Antibody side chains at an acidic site on a DUF86 protein

The target, a bacterial DUF86 domain-containing protein: MKRLEKALQILHQSGKIGLKELTGNDVLLSAVERNFQVAIECILDIGNHIIAEKGFESPDDNEDIIRILGDEGVLPPDFAGSIKGMAGFRNILVHGYTKVDYELLYDYLARRLNDLREFAGHISAYLDKEGYK

The starting antibody Fv: VH: EVQLQESGPSLVKPSQTLSLTCSVTGDSITSNDWSWIRKFPGNKLEYMGYIYRNGDTKYHPSLKSRISITRDTSKNQYYLQLNSVTTEDTATYYCARSRGRYWGQGTSVTVSS VL: DIVLTQSPATLSVTPGDSVSLSCRASQSIGDHLHWYQQKSHESPRLLIKYADELLSGIPSRFSGSGSGTDFTLSINSVETEDFGMYFCQQLVYGQRTFGGGTKLEIK

Modelled complex:
């Protein structure tokens, strides 16, 4: 949780910088990409831990972690379905965009950040309900 | 590979307890979730309940007062008990791994006096 | 409880026809809908998991689509071995329910 919160904080500050500054700074783009990877790894680790503790069916792969969390009500099923494929992301494809496409890239990153925040919220609510600390 | 086989009586009298066994090979029953499903005359399927890897159970609300799912990890078997049966419990009973990839062949149970 | 309503109840077709079977959920279940086939005297067979993921060994003429409350199983160019019962199933919130089924039969 703390590692996830740190990654989300860095991503939030990056969102405040704006599109022009983001697209002109390769170091900033790399930091954003790395923090998304860290956040995704944290989410999968937390999900795997819940699955093991509750005795849910063992996942076959990382995408199954999200699916099982949706099946068992840790995540709402609509949300679990909407983040399908997030577990398989190796990196954020920031270098494939042209200058004209940067608005699409910014919107993509903002949507993924909101997904990560929502995940953290659902996990936190679940852990509180089940008495984990 | 993974195989499931139901066993138990084919005829049970009303008010008695139906007891079925599922024998599992090719997988450990402590590694997955295991289910009981039944198919009524008229081709309707009902998910009766399941047992998690840690031994916790969940049951269909309409069966909650009558159903028990248990296991014996040393025999790699899990069991269904359904109390106080009526003719409406006449069905083909299946054991299955919970997410539906592996099913037993099914066993037909008739509840009749 | 989440109710799955399948339609039509029976669908009569000639081999070679393309068909679509409908499953509607009483509330949103995301993509957590699964499709089974059951032929006479056989156990149910899982065809599609999570709305659109075809299982290994299932012919590519089967496909699934939908999310939320409305789901479709499609069979492109029905073959004689495809006749039988089709069920949708959902697993969410620890509720595991089946739809009422659609019988696919030869015309």

The site combines a target loop carrying Gly55, Phe56 and Glu57 with a helical surface bearing Arg67, Asp71, Glu72, Pro77 and Asp78. The heavy chain mostly faces the loop, and the light chain the helices. Numbering is sequential along each chain; antibody residues are marked heavy or light, and unmarked residues are the target's. Every structure and binding outcome here is computed, not measured. Each trial is compared with the working design, the best so far.

Trial 1. What happens with light S28G in CDR-L1 and light Y50R in CDR-L2? Prediction: The variant scores far below the starting design. Light Ser28 hydrogen-bonds to Asp78, while light Tyr50 rests against Arg67 and Asp71 and hydrogen-bonds to the latter. Glycine lacks the hydroxyl, and arginine may repel Arg67, but the variant has no reliable pose and neither replacement can be singled out.

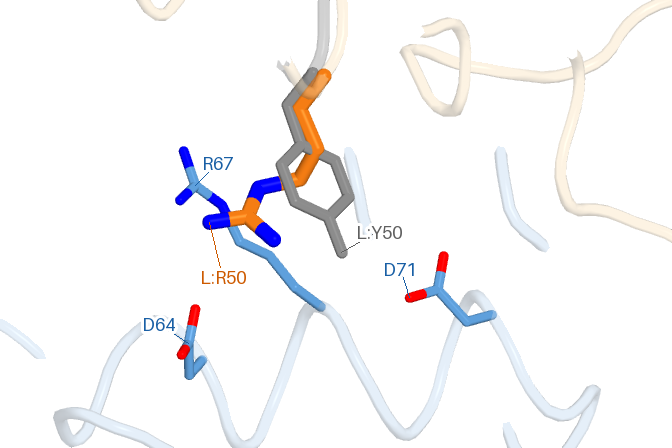
Light Y50R overlaid on the earlier pose near Asp64, Arg67 and Asp71, with the old side chain gray, the new one orange and target residues blue. Throughout, dashed lines are the polar contacts of just the one model drawn; only those that persist from model to model count as bonds in the text.

Trial 2. How does light G94K in CDR-L3 fare? Prediction: The effect is strongly negative. Light Gly94 only grazes Asp71, and with lysine the complex cannot be placed confidently. Although the neighborhood is acidic, the loop may need glycine's small size or backbone freedom.

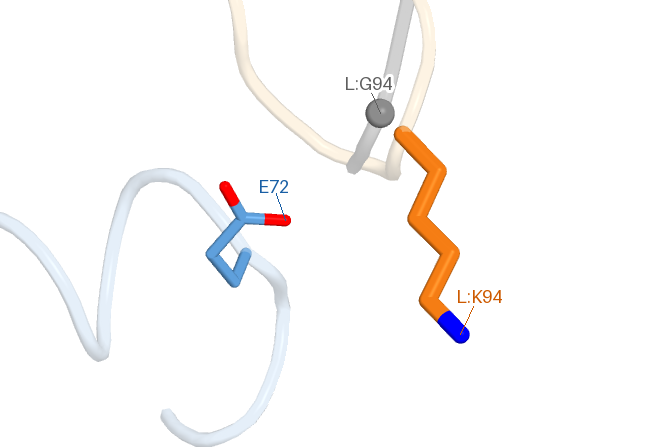
Light G94K beside Glu72.

Trial 3. What follows from heavy R99I in CDR-H3 with light S28R? Prediction: A much weaker binder is expected. Heavy Arg99 forms salt bridges with Glu57, Asp71 and Glu72, which isoleucine cannot replace. That is a plausible cause, but the serine that bonds to Asp78 changes too, and no dependable pose emerges to separate the effects.

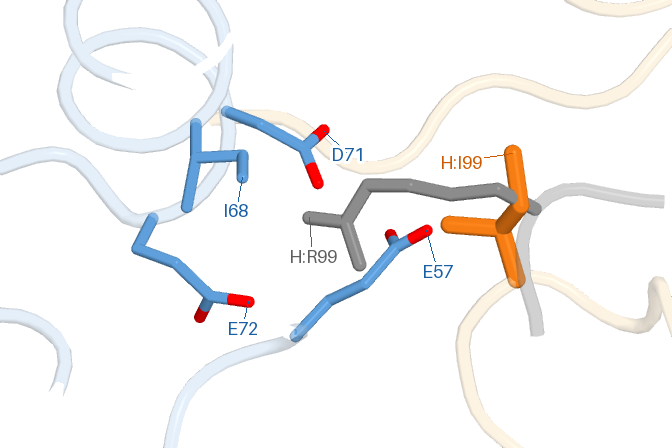
Heavy R99I with Glu57, Ile68, Asp71 and Glu72.

Trial 4. What do heavy I29V in CDR-H1 and heavy Y52N in CDR-H2 do together? Prediction: The pair scores above the starting design, and both are carried forward. Heavy Tyr52 lies against Phe56 and Glu72, hydrogen-bonding to the latter; the smaller asparagine instead bonds to the backbone of Gly55 and Phe56. The pose shifts, and heavy Asp33 gains hydrogen bonds to Ser58 while leaving the like-charged Glu72. Heavy position 29 makes no lasting contact either way, so asparagine is the likelier contributor, though it is not tested alone.

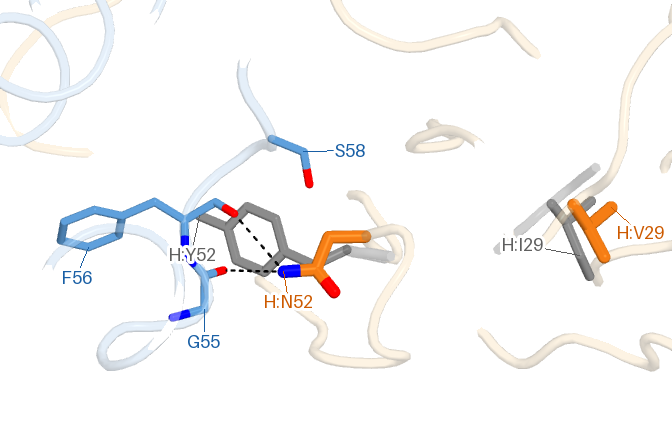
Heavy Y52N and I29V with Gly55, Phe56 and Ser58, the old binder overlaid on the new pose.

Trial 5. How does light L91K in CDR-L3 compare? Prediction: It scores level with the working design and is not kept. Leucine's packing against Asp71 gives way to a salt bridge with Glu57, while heavy Ser98 loses its hydrogen bond to that glutamate. The gains and losses may cancel.

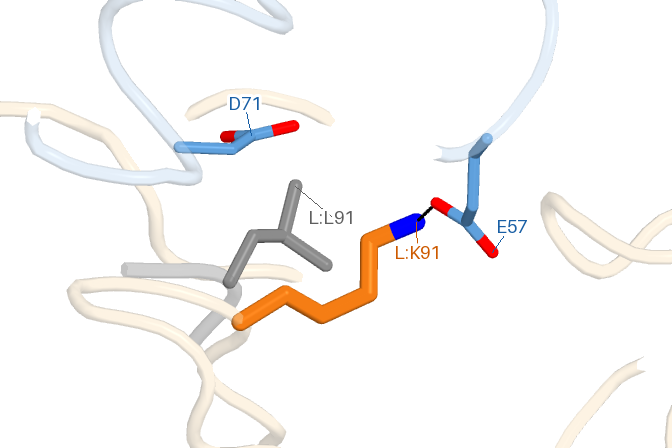
Light L91K with Glu57 and Asp71.

Trial 6. What about heavy N52F combined with light Y50R? Prediction: The result falls far below the working design, without a trustworthy pose. Phenylalanine cannot make asparagine's hydrogen bonds to the target backbone, and the tyrosine contacting Arg67 and Asp71 is also gone. Both trials containing light Y50R fare badly, but each includes another replacement.

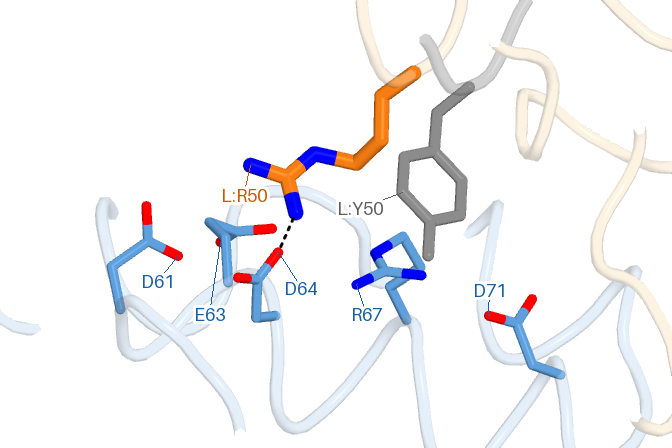
Light Y50R with Asp61, Glu63, Asp64, Arg67 and Asp71.

Trial 7. What is the effect of light R96G in CDR-L3? Prediction: It is large and negative. Light Arg96 bridges Glu57 and Glu72, whereas glycine holds no target contact. Heavy Tyr47 and heavy Arg99 pick up Glu57 as heavy Ser98 releases it, but this apparently cannot make up for the missing positive charge between two carboxylates.

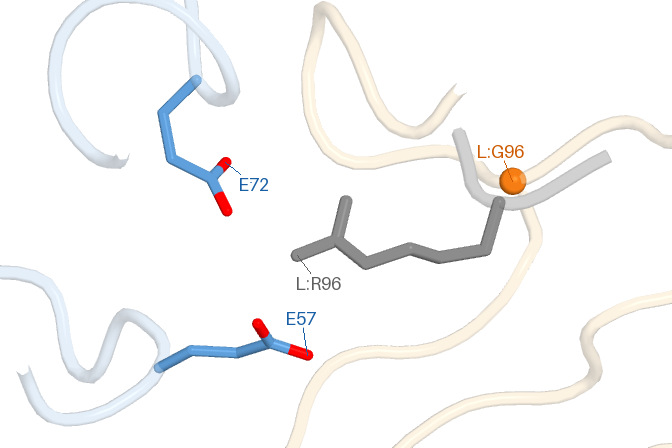
Light R96G with Glu57 and Glu72.

Trial 8. And light R96T? Prediction: It scores below the working design, though by less than glycine. Both salt bridges again disappear, and heavy Tyr47 again bonds to Glu57. The bond from heavy Ser98 survives, perhaps softening the loss. Together these trials suggest that this position needs arginine's reach and charge.

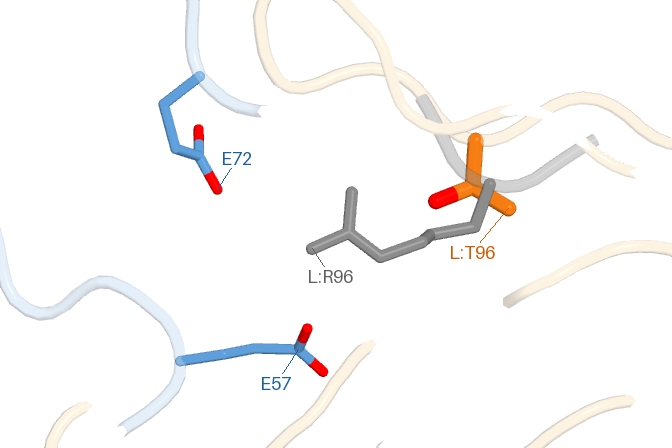
Light R96T with Glu57 and Glu72.

Trial 9. How does light V92S in CDR-L3 fare? Prediction: A stronger binder is expected, and serine joins the working design. Both valine and serine sit against Pro77. Light Asp52 loses its salt bridge to Lys84 and light Tyr93 its packing on Gly73, so the contacts do not explain the gain.

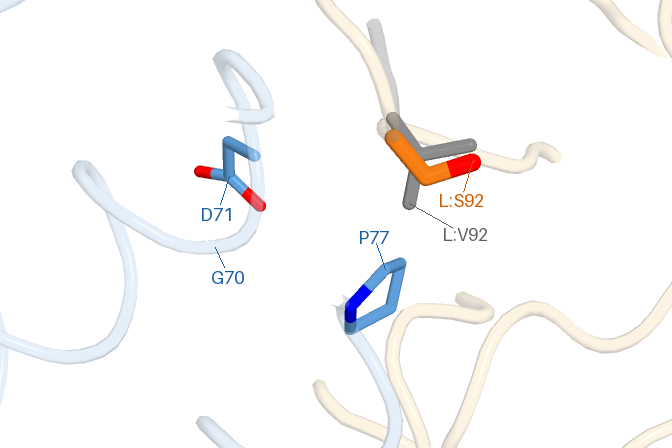
Light V92S with Gly70, Asp71 and Pro77.

Trial 10. What does light Y93F in CDR-L3 change? Prediction: The effect is neutral, and tyrosine stays. Either ring lies against Pro77, and either residue hydrogen-bonds to Asp71 backbone to backbone. The tyrosine hydroxyl therefore seems to add little.

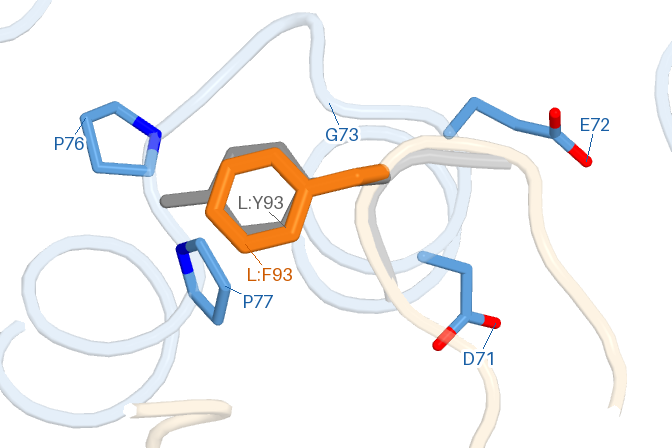
Light Y93F with Asp71, Glu72, Gly73, Pro76 and Pro77.

Trial 11. What happens with light G94H? Prediction: The variant scores well below the working design. By now light Gly94 makes a backbone hydrogen bond to the backbone of Asp71. Histidine loses it, and heavy Lys58 loses its salt bridge to Glu72. As with lysine, a side chain here probably disturbs the close approach of the loop.

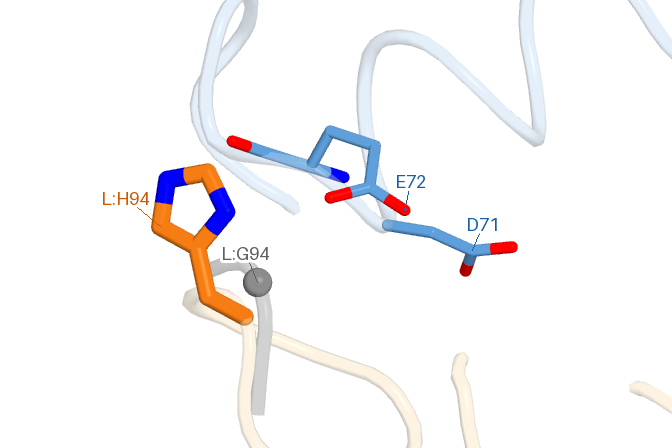
Light G94H with Asp71 and Glu72.

Trial 12. What does light G30T in CDR-L1 do? Prediction: Binding is expected to be much weaker. The glycine backbone hydrogen-bonds to Asp78; threonine makes no steady contact, and the bond from light Ser28 to Asp78 vanishes too. Heavy Arg53 also loses a salt bridge to Asp60. A branched side chain may prevent CDR-L1 from settling against the target.

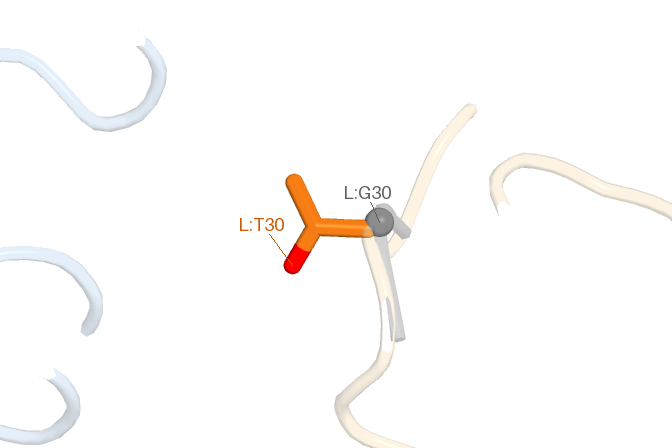
Light G30T, the old binder overlaid on the new pose, with no target residue near enough to draw.

Trial 13. How does light S92R compare? Prediction: The effect is sharply negative. Serine's contact with Pro77 is lost, and arginine finds no stable partner. The antibody shifts, with heavy Arg53 reaching Asn48 and Ala52 while heavy Tyr50 leaves Gly55 and Phe56. A long, charged side chain seems poorly suited to this spot beside proline.

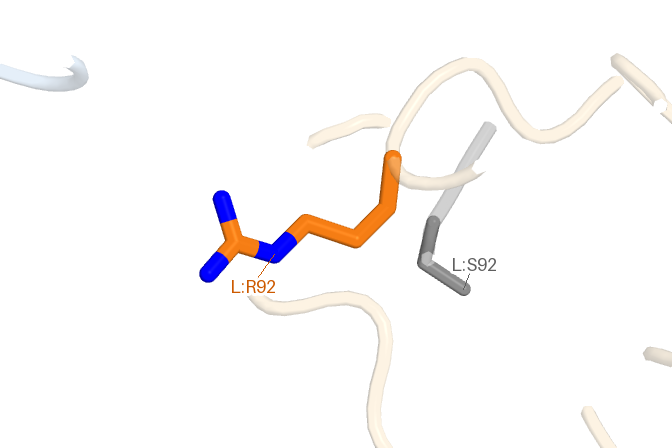
Light S92R, the old binder overlaid on the new pose, with no target residue in drawing range.

Trial 14. What comes of heavy S98H in CDR-H3 with light G94R? Prediction: The pair scores far below the working design. Histidine keeps serine's hydrogen bond to Glu57 and adds packing. Arginine also lies against Glu57, but glycine's backbone bond to Asp71 is gone, and the shifted pose takes heavy Tyr50 off Gly55 and Phe56. Earlier results at light position 94 make arginine the suspect, although histidine's share is unknown.

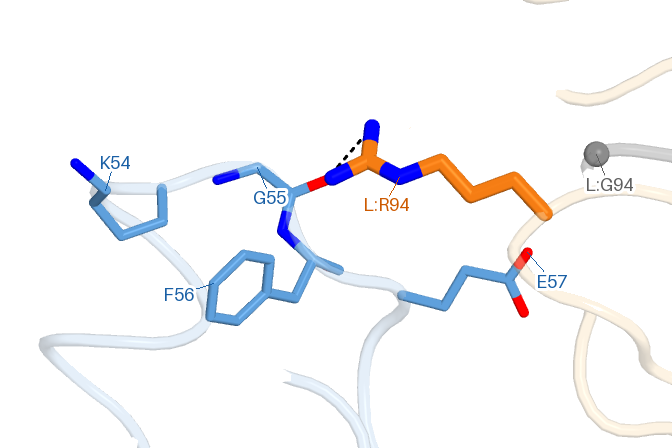
Light G94R with Lys54, Gly55, Phe56 and Glu57, the old binder overlaid on the new pose.

Trial 15. What about heavy D33L in CDR-H1 with light S92Y? Prediction: A far weaker binder is expected. Leucine removes a like-charge pairing with Glu57 and packs against Phe56 and Glu57, but gives up aspartate's hydrogen bonds to the side chain and backbone of Ser58. Heavy Tyr50 also loses its backbone partners, Gly55 and Glu57. The new light tyrosine still touches Pro77. The lost hydrogen bonds may outweigh the charge relief, but either replacement could be responsible.

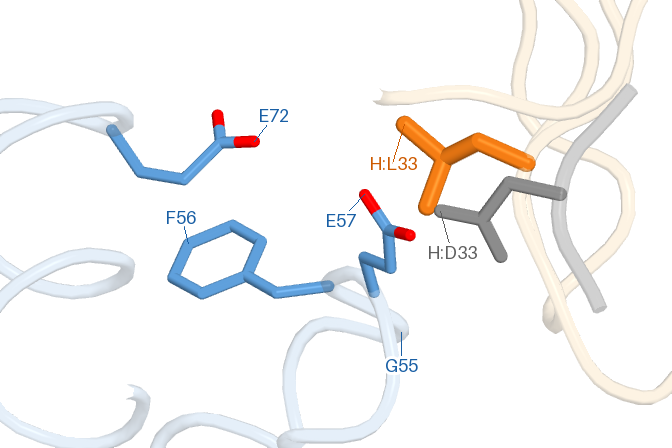
Heavy D33L with Gly55, Phe56, Glu57 and Glu72, the old binder overlaid on the new pose.

Trial 16. How does light L91K fare with light Ser92 now beside it? Prediction: It scores above the working design and is carried forward. Lysine forms its salt bridge with Glu57 while retaining the packing on Asp71 that it gave up in trial 5. Heavy Ser98 keeps its bond, and light Asp52 regains Lys84. The backgrounds differ only by light V92S, so the smaller neighbor may let lysine serve both contacts.

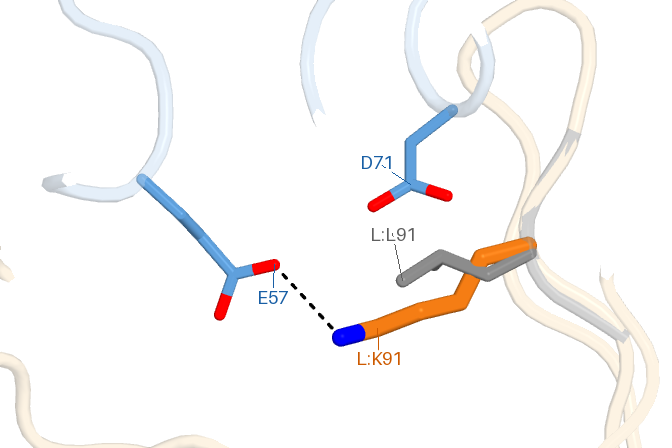
Light L91K with Glu57 and Asp71.

Trial 17. What follows from light S92D together with light Y93D? Prediction: The effect is negative. Both positions lose Pro77, the backbone bond from light position 93 to Asp71 breaks, and the pose shifts. Two carboxylates probably suit neither the proline ring nor its acidic surroundings, though their separate effects are unknown.

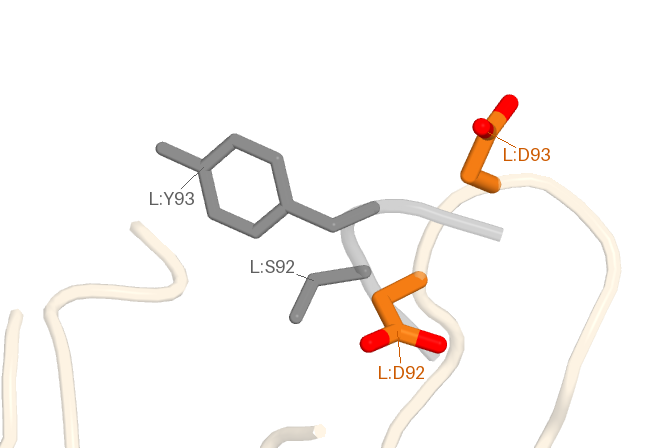
Light S92D and Y93D, the old binder overlaid on the new pose, with no target residue near enough to draw.

The best design is the one from trial 16, carrying heavy I29V and Y52N with light L91K and V92S. It scores far above the start and has a confidently predicted interface.

Its sequence: VH: EVQLQESGPSLVKPSQTLSLTCSVTGDSVTSNDWSWIRKFPGNKLEYMGYINRNGDTKYHPSLKSRISITRDTSKNQYYLQLNSVTTEDTATYYCARSRGRYWGQGTSVTVSS VL: DIVLTQSPATLSVTPGDSVSLSCRASQSIGDHLHWYQQKSHESPRLLIKYADELLSGIPSRFSGSGSGTDFTLSINSVETEDFGMYFCQQKSYGQRTFGGGTKLEIK

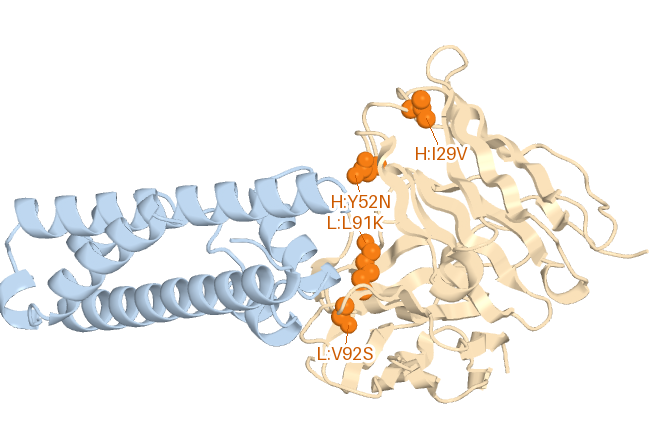
The final complex, with the target pale blue, the binder pale orange and side chains that differ from the start as orange spheres.

The predictions favor positive charge placed where it reaches the target's carboxylates. Light Arg96 bridges Glu57 and Glu72, and light Lys91 adds a bridge to Glu57, with a benefit seen only beside light Ser92. In the final model, heavy Arg99 pairs with Asp60 and Asp64, heavy Arg53 with Asp60 and heavy Lys58 with Glu72, though none is tested alone.

Along the target loop, the favored design uses hydrogen-bonding side chains: heavy Asn52 and heavy Tyr50 to the backbone, heavy Asp33 to Ser58 and heavy Ser98 to Glu57. On the helical side, it retains light His32 and light Tyr50 against Arg67 and Asp71, and light Ser28 at Asp78. Pro77 is best served by a small serine at light position 92, with either tyrosine or phenylalanine at light position 93.

The predictions argue against replacing light Gly30 or light Gly94, whose backbones bond to Asp78 and Asp71, against removing light Arg96, and against the charged side chains tried beside Pro77. Even on this acidic surface, added positive charge is favored only where it fits and finds a partner.